The target is the energy transducer TonB from Marinomonas.

Target sequence: MAHNKRYPRASRRRNEEGVVSLSFVAHADGSVSDVSITKSSGYKRLDNAVLDMIKRSVPLPVFTKGMVESELRINLPVSFKLSDYR

Starting nanobody, numbered sequentially rather than by an antibody scheme: EVQLQASGGGFVQPGGSLRLSCAASGYTVSDYTIGWFRQAPGKEREFVSAISAGSSPRTYYADSVKGRFTISRDNSKNTVYLQMNSLRAEDTATYYCAPLGAVTGSGLGPPEEYWGQGTQVTVSS

This is the structural model for those sequences.
Amino acid sequence: MAHNKRYPRASRRRNEEGVVSLSFVAHADGSVSDVSITKSSGYKRLDNAVLDMIKRSVPLPVFTKGMVESELRINLPVSFKLSDYR
Amino acid sequence: EVQLQASGGGFVQPGGSLRLSCAASGYTVSDYTIGWFRQAPGKEREFVSAISAGSSPRTYYADSVKGRFTISRDNSKNTVYLQMNSLRAEDTATYYCAPLGAVTGSGLGPPEEYWGQGTQVTVSS
Repeated sequence: MAHNKRYPRASRRRNEEGVVSLSFVAHADGSVSDVSITKSSGYKRLDNAVLDMIKRSVPLPVFTKGMVESELRINLPVSFKLSDYR
Repeated sequence: EVQLQASGGGFVQPGGSLRLSCAASGYTVSDYTIGWFRQAPGKEREFVSAISAGSSPRTYYADSVKGRFTISRDNSKNTVYLQMNSLRAEDTATYYCAPLGAVTGSGLGPPEEYWGQGTQVTVSS
């Protein structure tokens, strides 16, 4: 299974780090809607990387197992730290 | 660094109760959707329960635990709890807590690549 988060090369070169807070609605069929950044990392490049990540992650099959709801609001932190890449 | 630490597991008889704690450091638990997951030996990790962000959170439960488990959050302690009642042998597992759709590069779903240490719950007569 491939990682859907990609640390932008320009951000790594510029030592840009932070946490992006993402909000979206997950649907039982694995689609997502109402995607937004609720708290910026302070860097547009990192924020955009998170929006691209969610697009690549659809469909979300894990959220369709065992749940009875048709949709679920997810608020998720996405972290970018240079130490994770050594 | 953002961390969630699960604790409160133990050995209990069928029909007994335990309360698990998920203490956070590095971020405010009420800003995110926090989930409990469990994994028994030889089985896949499965969703147990979740509590949504905000001051008026929604709670979610897997069918297998609904009516027996209660998730709650204490913002003053930055901690999420899972009250487990009427425990059964099939509830035996290592329990983990994580933001739902954890930030490990795997995207959304169970946090396969990042996980604090789990806490063992063993239900046996």

All structures here are computed, and every effect on binding is a prediction drawn from them rather than a measurement.

## Positions 32 and 53

What happens if the binder takes Y to W at position 32 and A to E at position 53? In CDR1, Y32 hydrogen-bonds to target S21 and packs against target S21, N75, L76 and P77. A53, in CDR2, rests on target N75.

Predicted binding is far weaker, and the starting design remains the parent. No reliable complex emerges. Both replacements add bulk near target N75, so crowding is plausible, though either could be responsible.

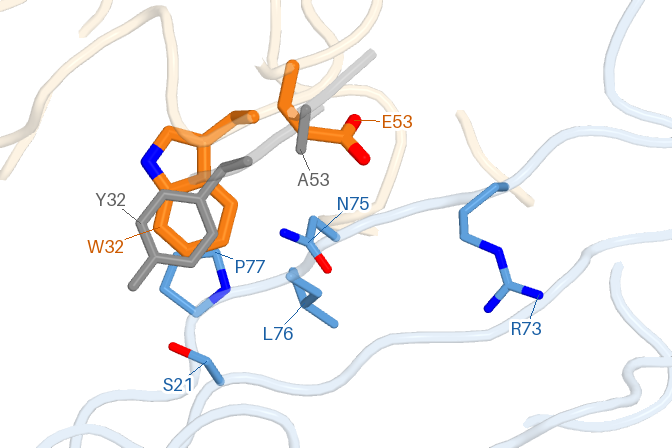
Binder Y to W at position 32 and A to E at position 53 near target S21, N75 and P77, with old side chains gray, new ones orange and target residues blue. The close-ups each come from a single predicted structure, whose polar contacts are dashed; the text counts only contacts that most of the models share.

## Positions 31 and 33

How does CDR1 respond to D to N at position 31 and T to Q at position 33? D31 only grazes target N75. T33 hydrogen-bonds to the backbone of target R73 and N75, and its own backbone pairs with that of N75.

Computed binding drops sharply, so neither replacement is kept. The candidate has no dependable placement. T33 is the likelier culprit, since glutamine's longer side chain would struggle to put a polar group where threonine holds its hydroxyl.

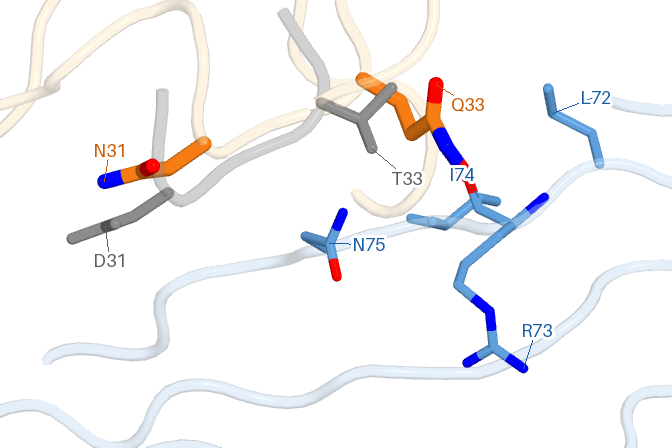
Binder T to Q at position 33 and D to N at position 31, beside target L72 through N75.

## Positions 32 and 109

What follows from Y to S at position 32 and G to R at position 109? The binder's Y32 lies across target S21, N75, L76 and P77, while G109 in CDR3 has no lasting contact.

This candidate is predicted to bind more tightly and becomes the parent. S32 only brushes target N75 to P77, and R109 brushes target M1. The pose shifts: binder T33 and the A53 backbone gain hydrogen bonds to target N75, and framework Y60 gains one to the target R73 backbone. Binder P99 leaves target P77, and binder L108 leaves target F24. Better hydrogen bonding along the target's strand may outweigh the lost packing, but neither replacement can be credited alone.

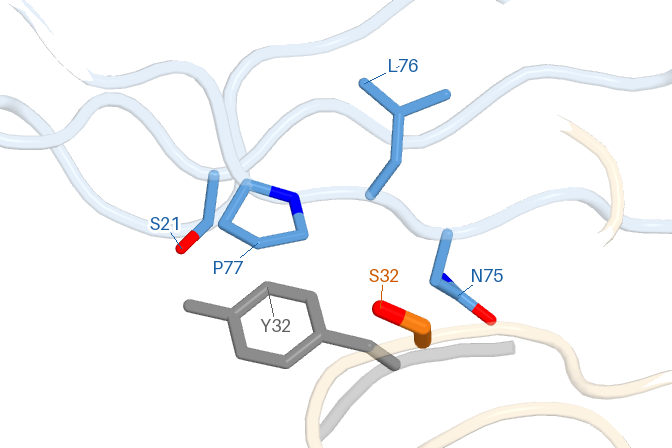
Binder Y to S at position 32, with target S21, N75, L76 and P77.

## Positions 32 and 105

What does the new parent make of S to Y at position 32 and G to P at position 105? S32 lightly touches target N75 to P77, and G105 in CDR3 lightly touches target K5.

The pair is expected to hurt badly and is dropped. Y32 packs on target P77, while P105 skims target A2 and H3. Binder T33 loses a hydrogen bond to target N75, and binder S106 loses its packing and backbone bond with target H3. Proline restricts the backbone, which could explain the disturbance at neighboring S106.

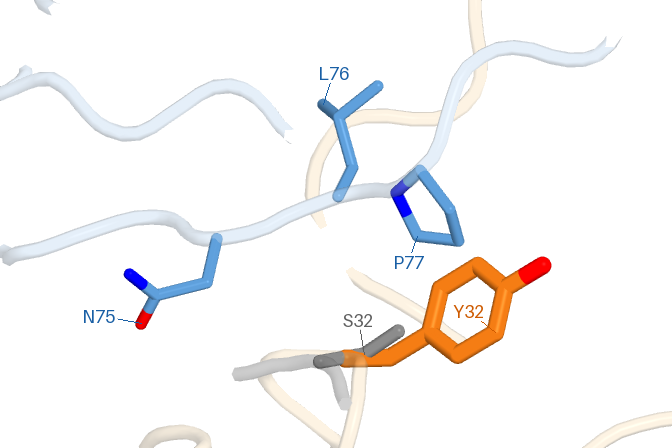
Binder S to Y at position 32, next to target N75, L76 and P77.

## Positions 32 and 106

And if S to Y at position 32 comes with S to I at position 106? S32 has only faint contacts, whereas the binder's S106 packs on target H3 and makes backbone hydrogen bonds with target H3, N4 and K5.

Predicted binding is weaker, and the parent stays. In a shifted pose, Y32 meets target P77 and I106 settles among hydrophobic target residues F24, M53, I54, L60 and L76. However, position 106 gives up its backbone pairing, binder V103 leaves target K5 and M53, and binder T33 loses a bond to target N75. The new packing apparently fails to repay what it displaces.

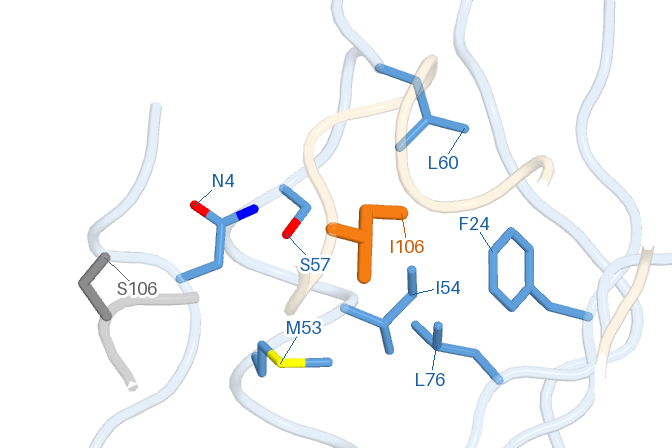
Binder S to I at position 106, with the old binder overlaid on the new pose near target F24, M53, I54, L60 and L76.

## Positions 31 and 108

What is the effect of D to I at position 31 and L to R at position 108? D31 skims target N75 to P77, and L108 in CDR3 packs against target M1.

Computed binding goes down, so both are discarded. I31 packs on target P77, but R108 finds no stable partner. Binder V103 comes off target V78, and binder S106 loses its hold on target H3. Trading a hydrophobic side chain for a charged one may unsettle this stretch of CDR3.

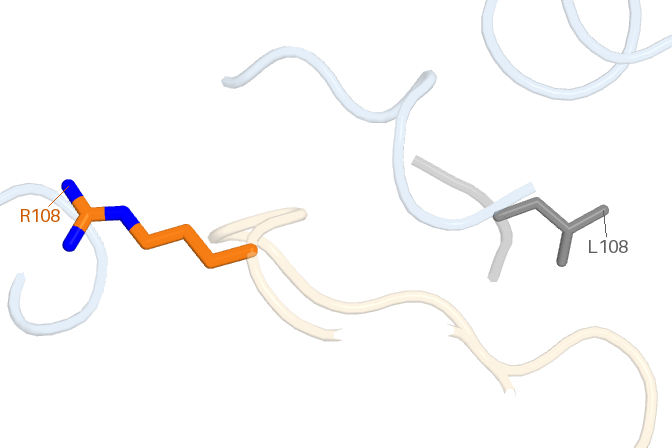
Binder L to R at position 108, with the old binder overlaid on the new pose and no target residue near enough to draw.

## Positions 52 and 105

How do S to R at position 52 and G to P at position 105 fare? S52 in CDR2 just reaches target R73 and N75, and G105 just reaches target K5.

The candidate is predicted to bind much more weakly and is set aside. It yields no trustworthy complex. R52 would bring bulk and positive charge toward target R73, but proline at 105 also appeared in an earlier large loss, so the blame is uncertain.

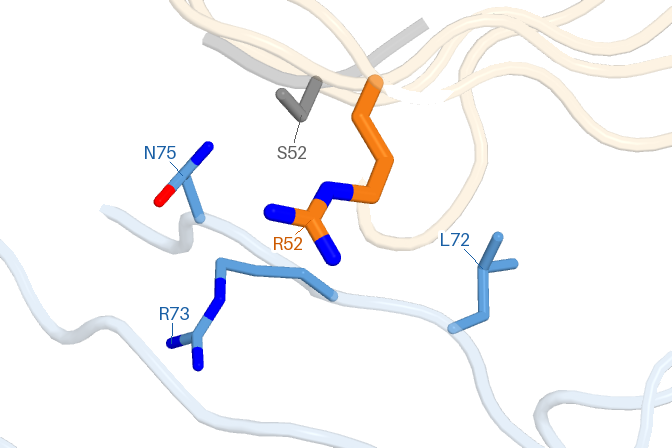
Binder S to R at position 52, near target L72, R73 and N75.

## Positions 101 and 104

What about G to S at position 101 and T to S at position 104, both in CDR3? G101 makes glancing contact with target L76, and T104 with target K5.

Predicted binding falls steeply, leaving the parent in place. No convincing pose is found, and such light contacts do not explain why. The loop may need glycine's flexibility or small size at 101.

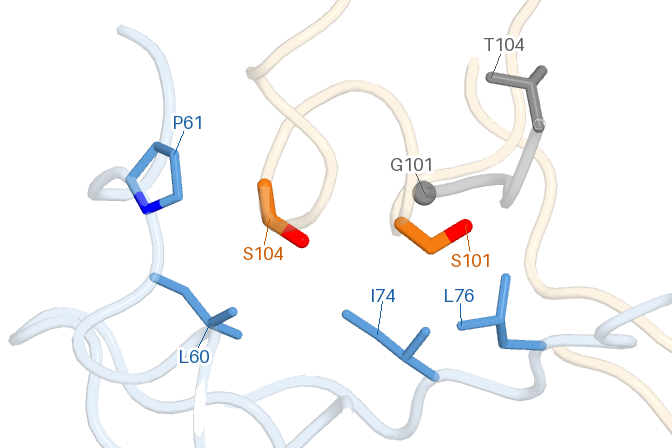
Binder G to S at position 101 and T to S at position 104, with target L60, P61, I74 and L76.

## Positions 27 and 109

What comes of Y to F at position 27 and R to Y at position 109? The binder's Y27 in CDR1 grazes target P77, and its R109 grazes target M1.

These replacements are expected to hurt and are not retained. The pose moves, leaving F27 without a regular contact and putting Y109 on target T64. Binder Y60 gains packing on target E69, but binder T33 loses a bond to target N75, and binder V103 leaves target K5 and V78. Those losses probably outweigh the gains.

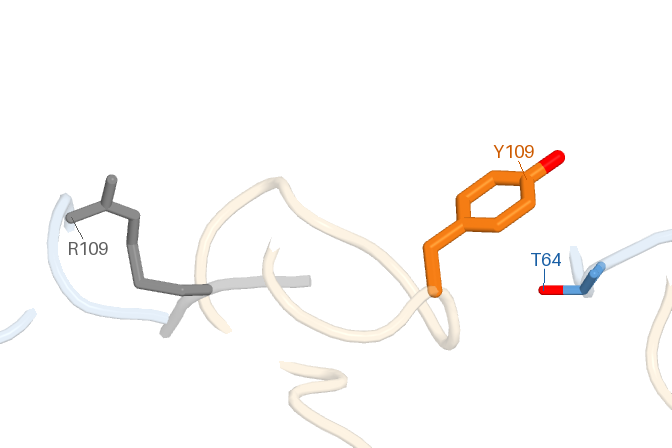
Binder R to Y at position 109 beside target T64, with the old binder overlaid on the new pose.

## Positions 33 and 106

How does the binder handle T to H at position 33 and S to T at position 106? T33 packs on target I74 and hydrogen-bonds to target R73 and N75. S106 pairs with the backbone of target H3 to K5.

Computed binding is far lower, and the parent is unchanged. The candidate cannot be placed reliably. Histidine may be too large to fit against the strand, and threonine's branching may disturb the pairing at 106.

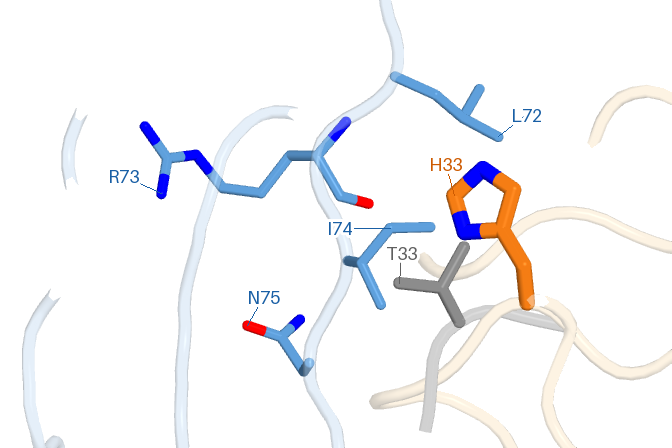
Binder T to H at position 33, facing target L72 through N75.

## Positions 33 and 107

Where do T to Y at position 33 and G to V at position 107 lead? T33 sits against target R73 to N75, while G107 in CDR3 brushes target M1, H3, N4 and K5.

Predicted binding is much weaker, with no credible pose, and neither is kept. Glutamine, histidine and tyrosine at 33 have each accompanied a large loss, suggesting little spare room there. Each came with another replacement, though, and here valine could also stiffen CDR3.

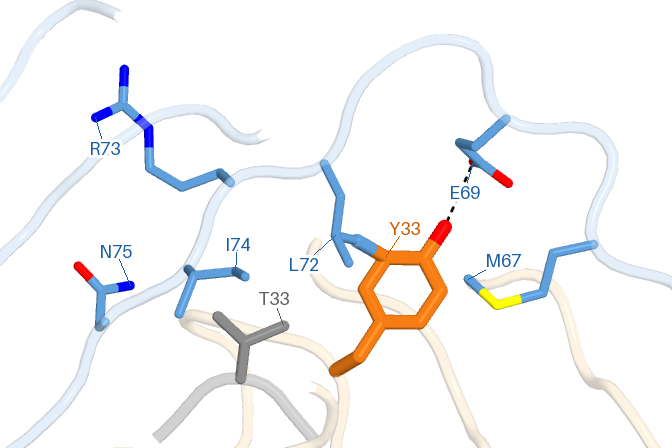
Binder T to Y at position 33, with target M67, E69 and L72 through N75.

## Positions 106 and 109

What results from S to E at position 106 and R to M at position 109? S106 lies along target H3 to K5, and R109 is in slight contact with target M1.

The combination is expected to hurt severely and is rejected. Without a dependable complex, the cause is unclear. Like isoleucine and threonine, glutamate is larger than serine and may interfere with the backbone pairing.

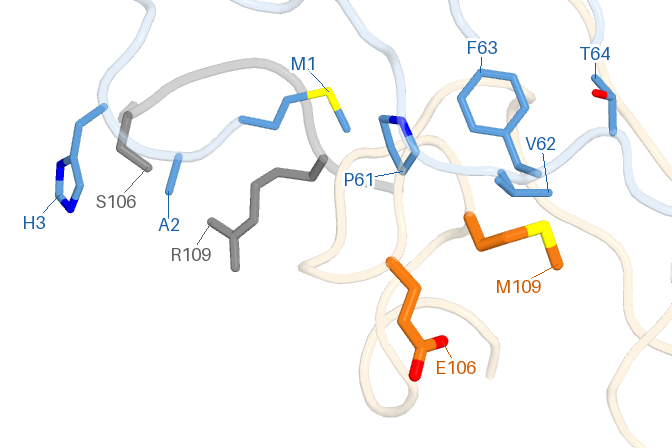
Binder S to E at position 106 and R to M at position 109, overlaid on the parent's pose near target M1 to H3 and P61 to T64.

## Positions 58 and 110

What changes with R to E at position 58 and P to N at position 110? The binder's R58 in CDR2 sits close to the like charge of target R73, and its P110 in CDR3 skims target M1.

Predicted binding is about the same, so the parent stays. E58 only grazes target R73, and N110 grazes target P61. Reversing the charge removes a possible repulsion but creates no salt bridge, which may be why little changes.

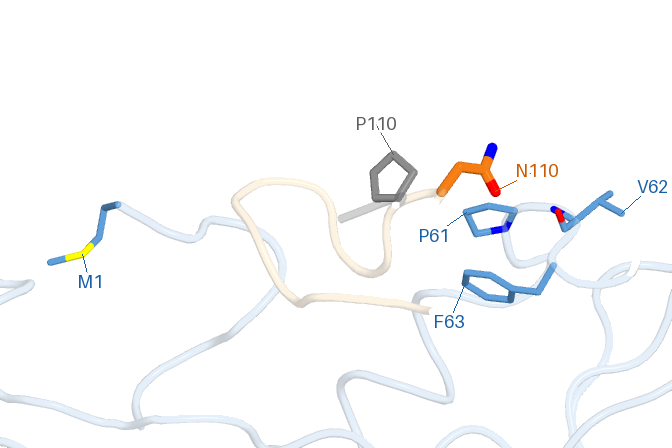
Binder P to N at position 110, near target M1, P61, V62 and F63.

## Positions 32 and 110

How does S to Y at position 32 do alongside P to G at position 110? S32 brushes target N75 to P77, and P110 brushes target M1.

Computed binding goes up, and this candidate is the new parent. Y32 packs on both L76 and P77 of the target, while G110 lightly touches target F63. Binder S106 loses its backbone bond to target H3 and binder L108 leaves target M1, but T33 keeps its bonds. Glycine may let CDR3 adjust around the tyrosine's fit. The earlier losses with Y32 may therefore owe more to its partners, P105 and I106.

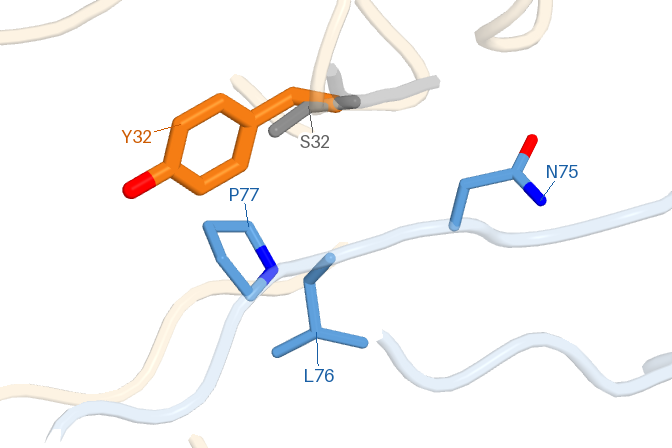
Binder S to Y at position 32, shown with target N75, L76 and P77.

## Positions 31 and 52

What do D to E at position 31 and S to T at position 52 bring? In this parent, D31 packs on target P77, and S52 has only light contact with target R73 and N75.

Predicted binding is stronger, and both replacements carry forward. E31 keeps the packing on target P77, and T52 now packs on target R73. Threonine's extra methyl group plausibly fills a small gap, although E31 may contribute too.

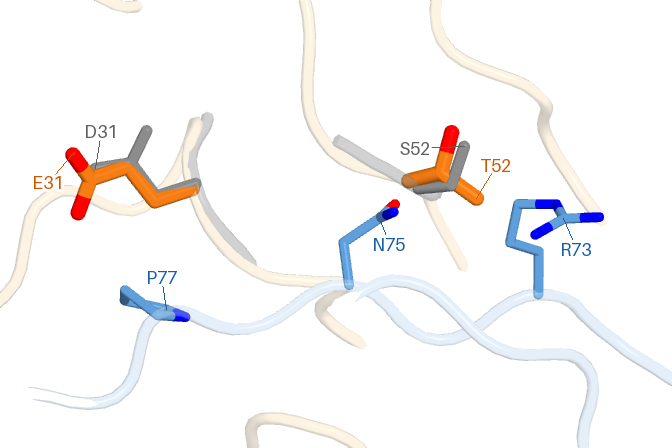
Binder D to E at position 31 and S to T at position 52, with target R73, N75 and P77.

## Positions 106 and 111

What happens with S to T at position 106 and P to R at position 111? S106 packs on target H3 and pairs with the backbone of target N4 and K5. P111 in CDR3 makes no consistent contact.

The candidate is predicted to bind far more weakly, so the parent stands. The pose shifts, T106 loses touch with the target, and R111 only skims target D84. Binder Y32 gains contacts with target S21 and N75, and binder F47 with target T64. Yet binder E31 leaves target P77, binder T52 leaves target R73, and binder T33 loses a bond to target N75. Branching at 106 or the loss of proline's rigidity could have reshaped the loop.

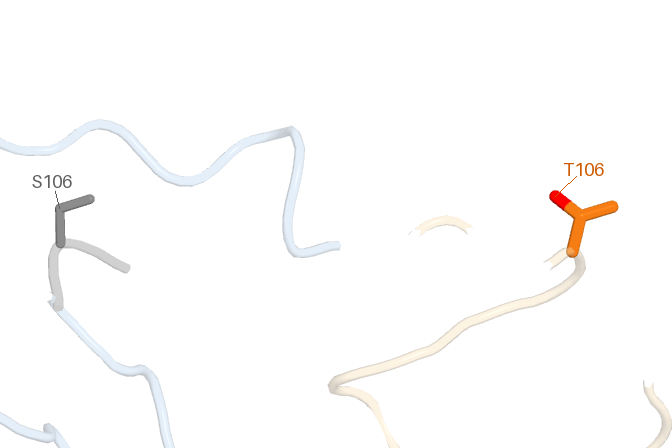
Binder S to T at position 106, with the old binder overlaid on the new pose and no target residue within drawing range.

## The resulting design

The best design differs from the start by D to E at position 31, S to T at position 52, G to R at position 109 and P to G at position 110. Its predicted binding is far stronger than the starting design's, with moderate confidence in the modelled interface.

Final sequence: EVQLQASGGGFVQPGGSLRLSCAASGYTVSEYTIGWFRQAPGKEREFVSAITAGSSPRTYYADSVKGRFTISRDNSKNTVYLQMNSLRAEDTATYYCAPLGAVTGSGLRGPEEYWGQGTQVTVSS

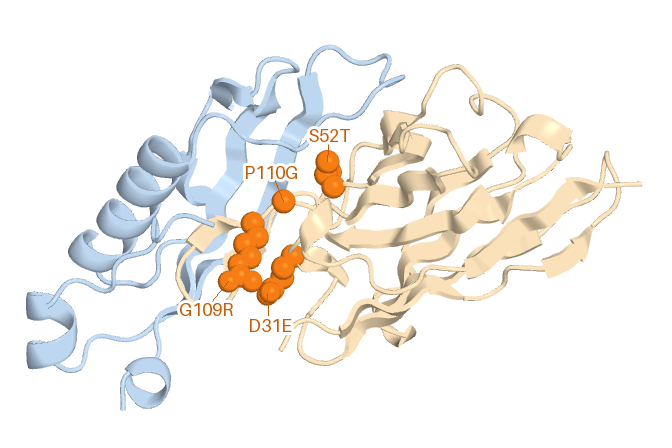
The whole final complex, with the target pale blue, the binder pale orange and side chains that differ from the start as orange spheres.

The predictions favor a binder that follows the target's strand from L72 to P77. Binder T33 is central, a small hydroxyl-bearing residue that hydrogen-bonds to target R73 and N75. Around it, compact T52 and A53 meet target R73 and N75, Y32 and E31 cover target P77, and hydrophobic L100 packs on target L72 and I74. In the framework, aromatic F47 and Y60 rest on target M67 and L72, respectively.

In CDR3, the predictions favor a small serine at 106 pairing with the backbone of target N4 and K5, and hydrophobic V103 and L108 against target M53. They also favor keeping glycine at 101, 105 and 107. Larger residues at 33 or 106, tryptophan at 32, glutamate at 53, proline at 105 and arginine at 52, 108 or 111 all accompany weaker predicted binding. Because replacements always come in pairs, these warnings are inferences, firmest at 33 and 106, where several different side chains point the same way.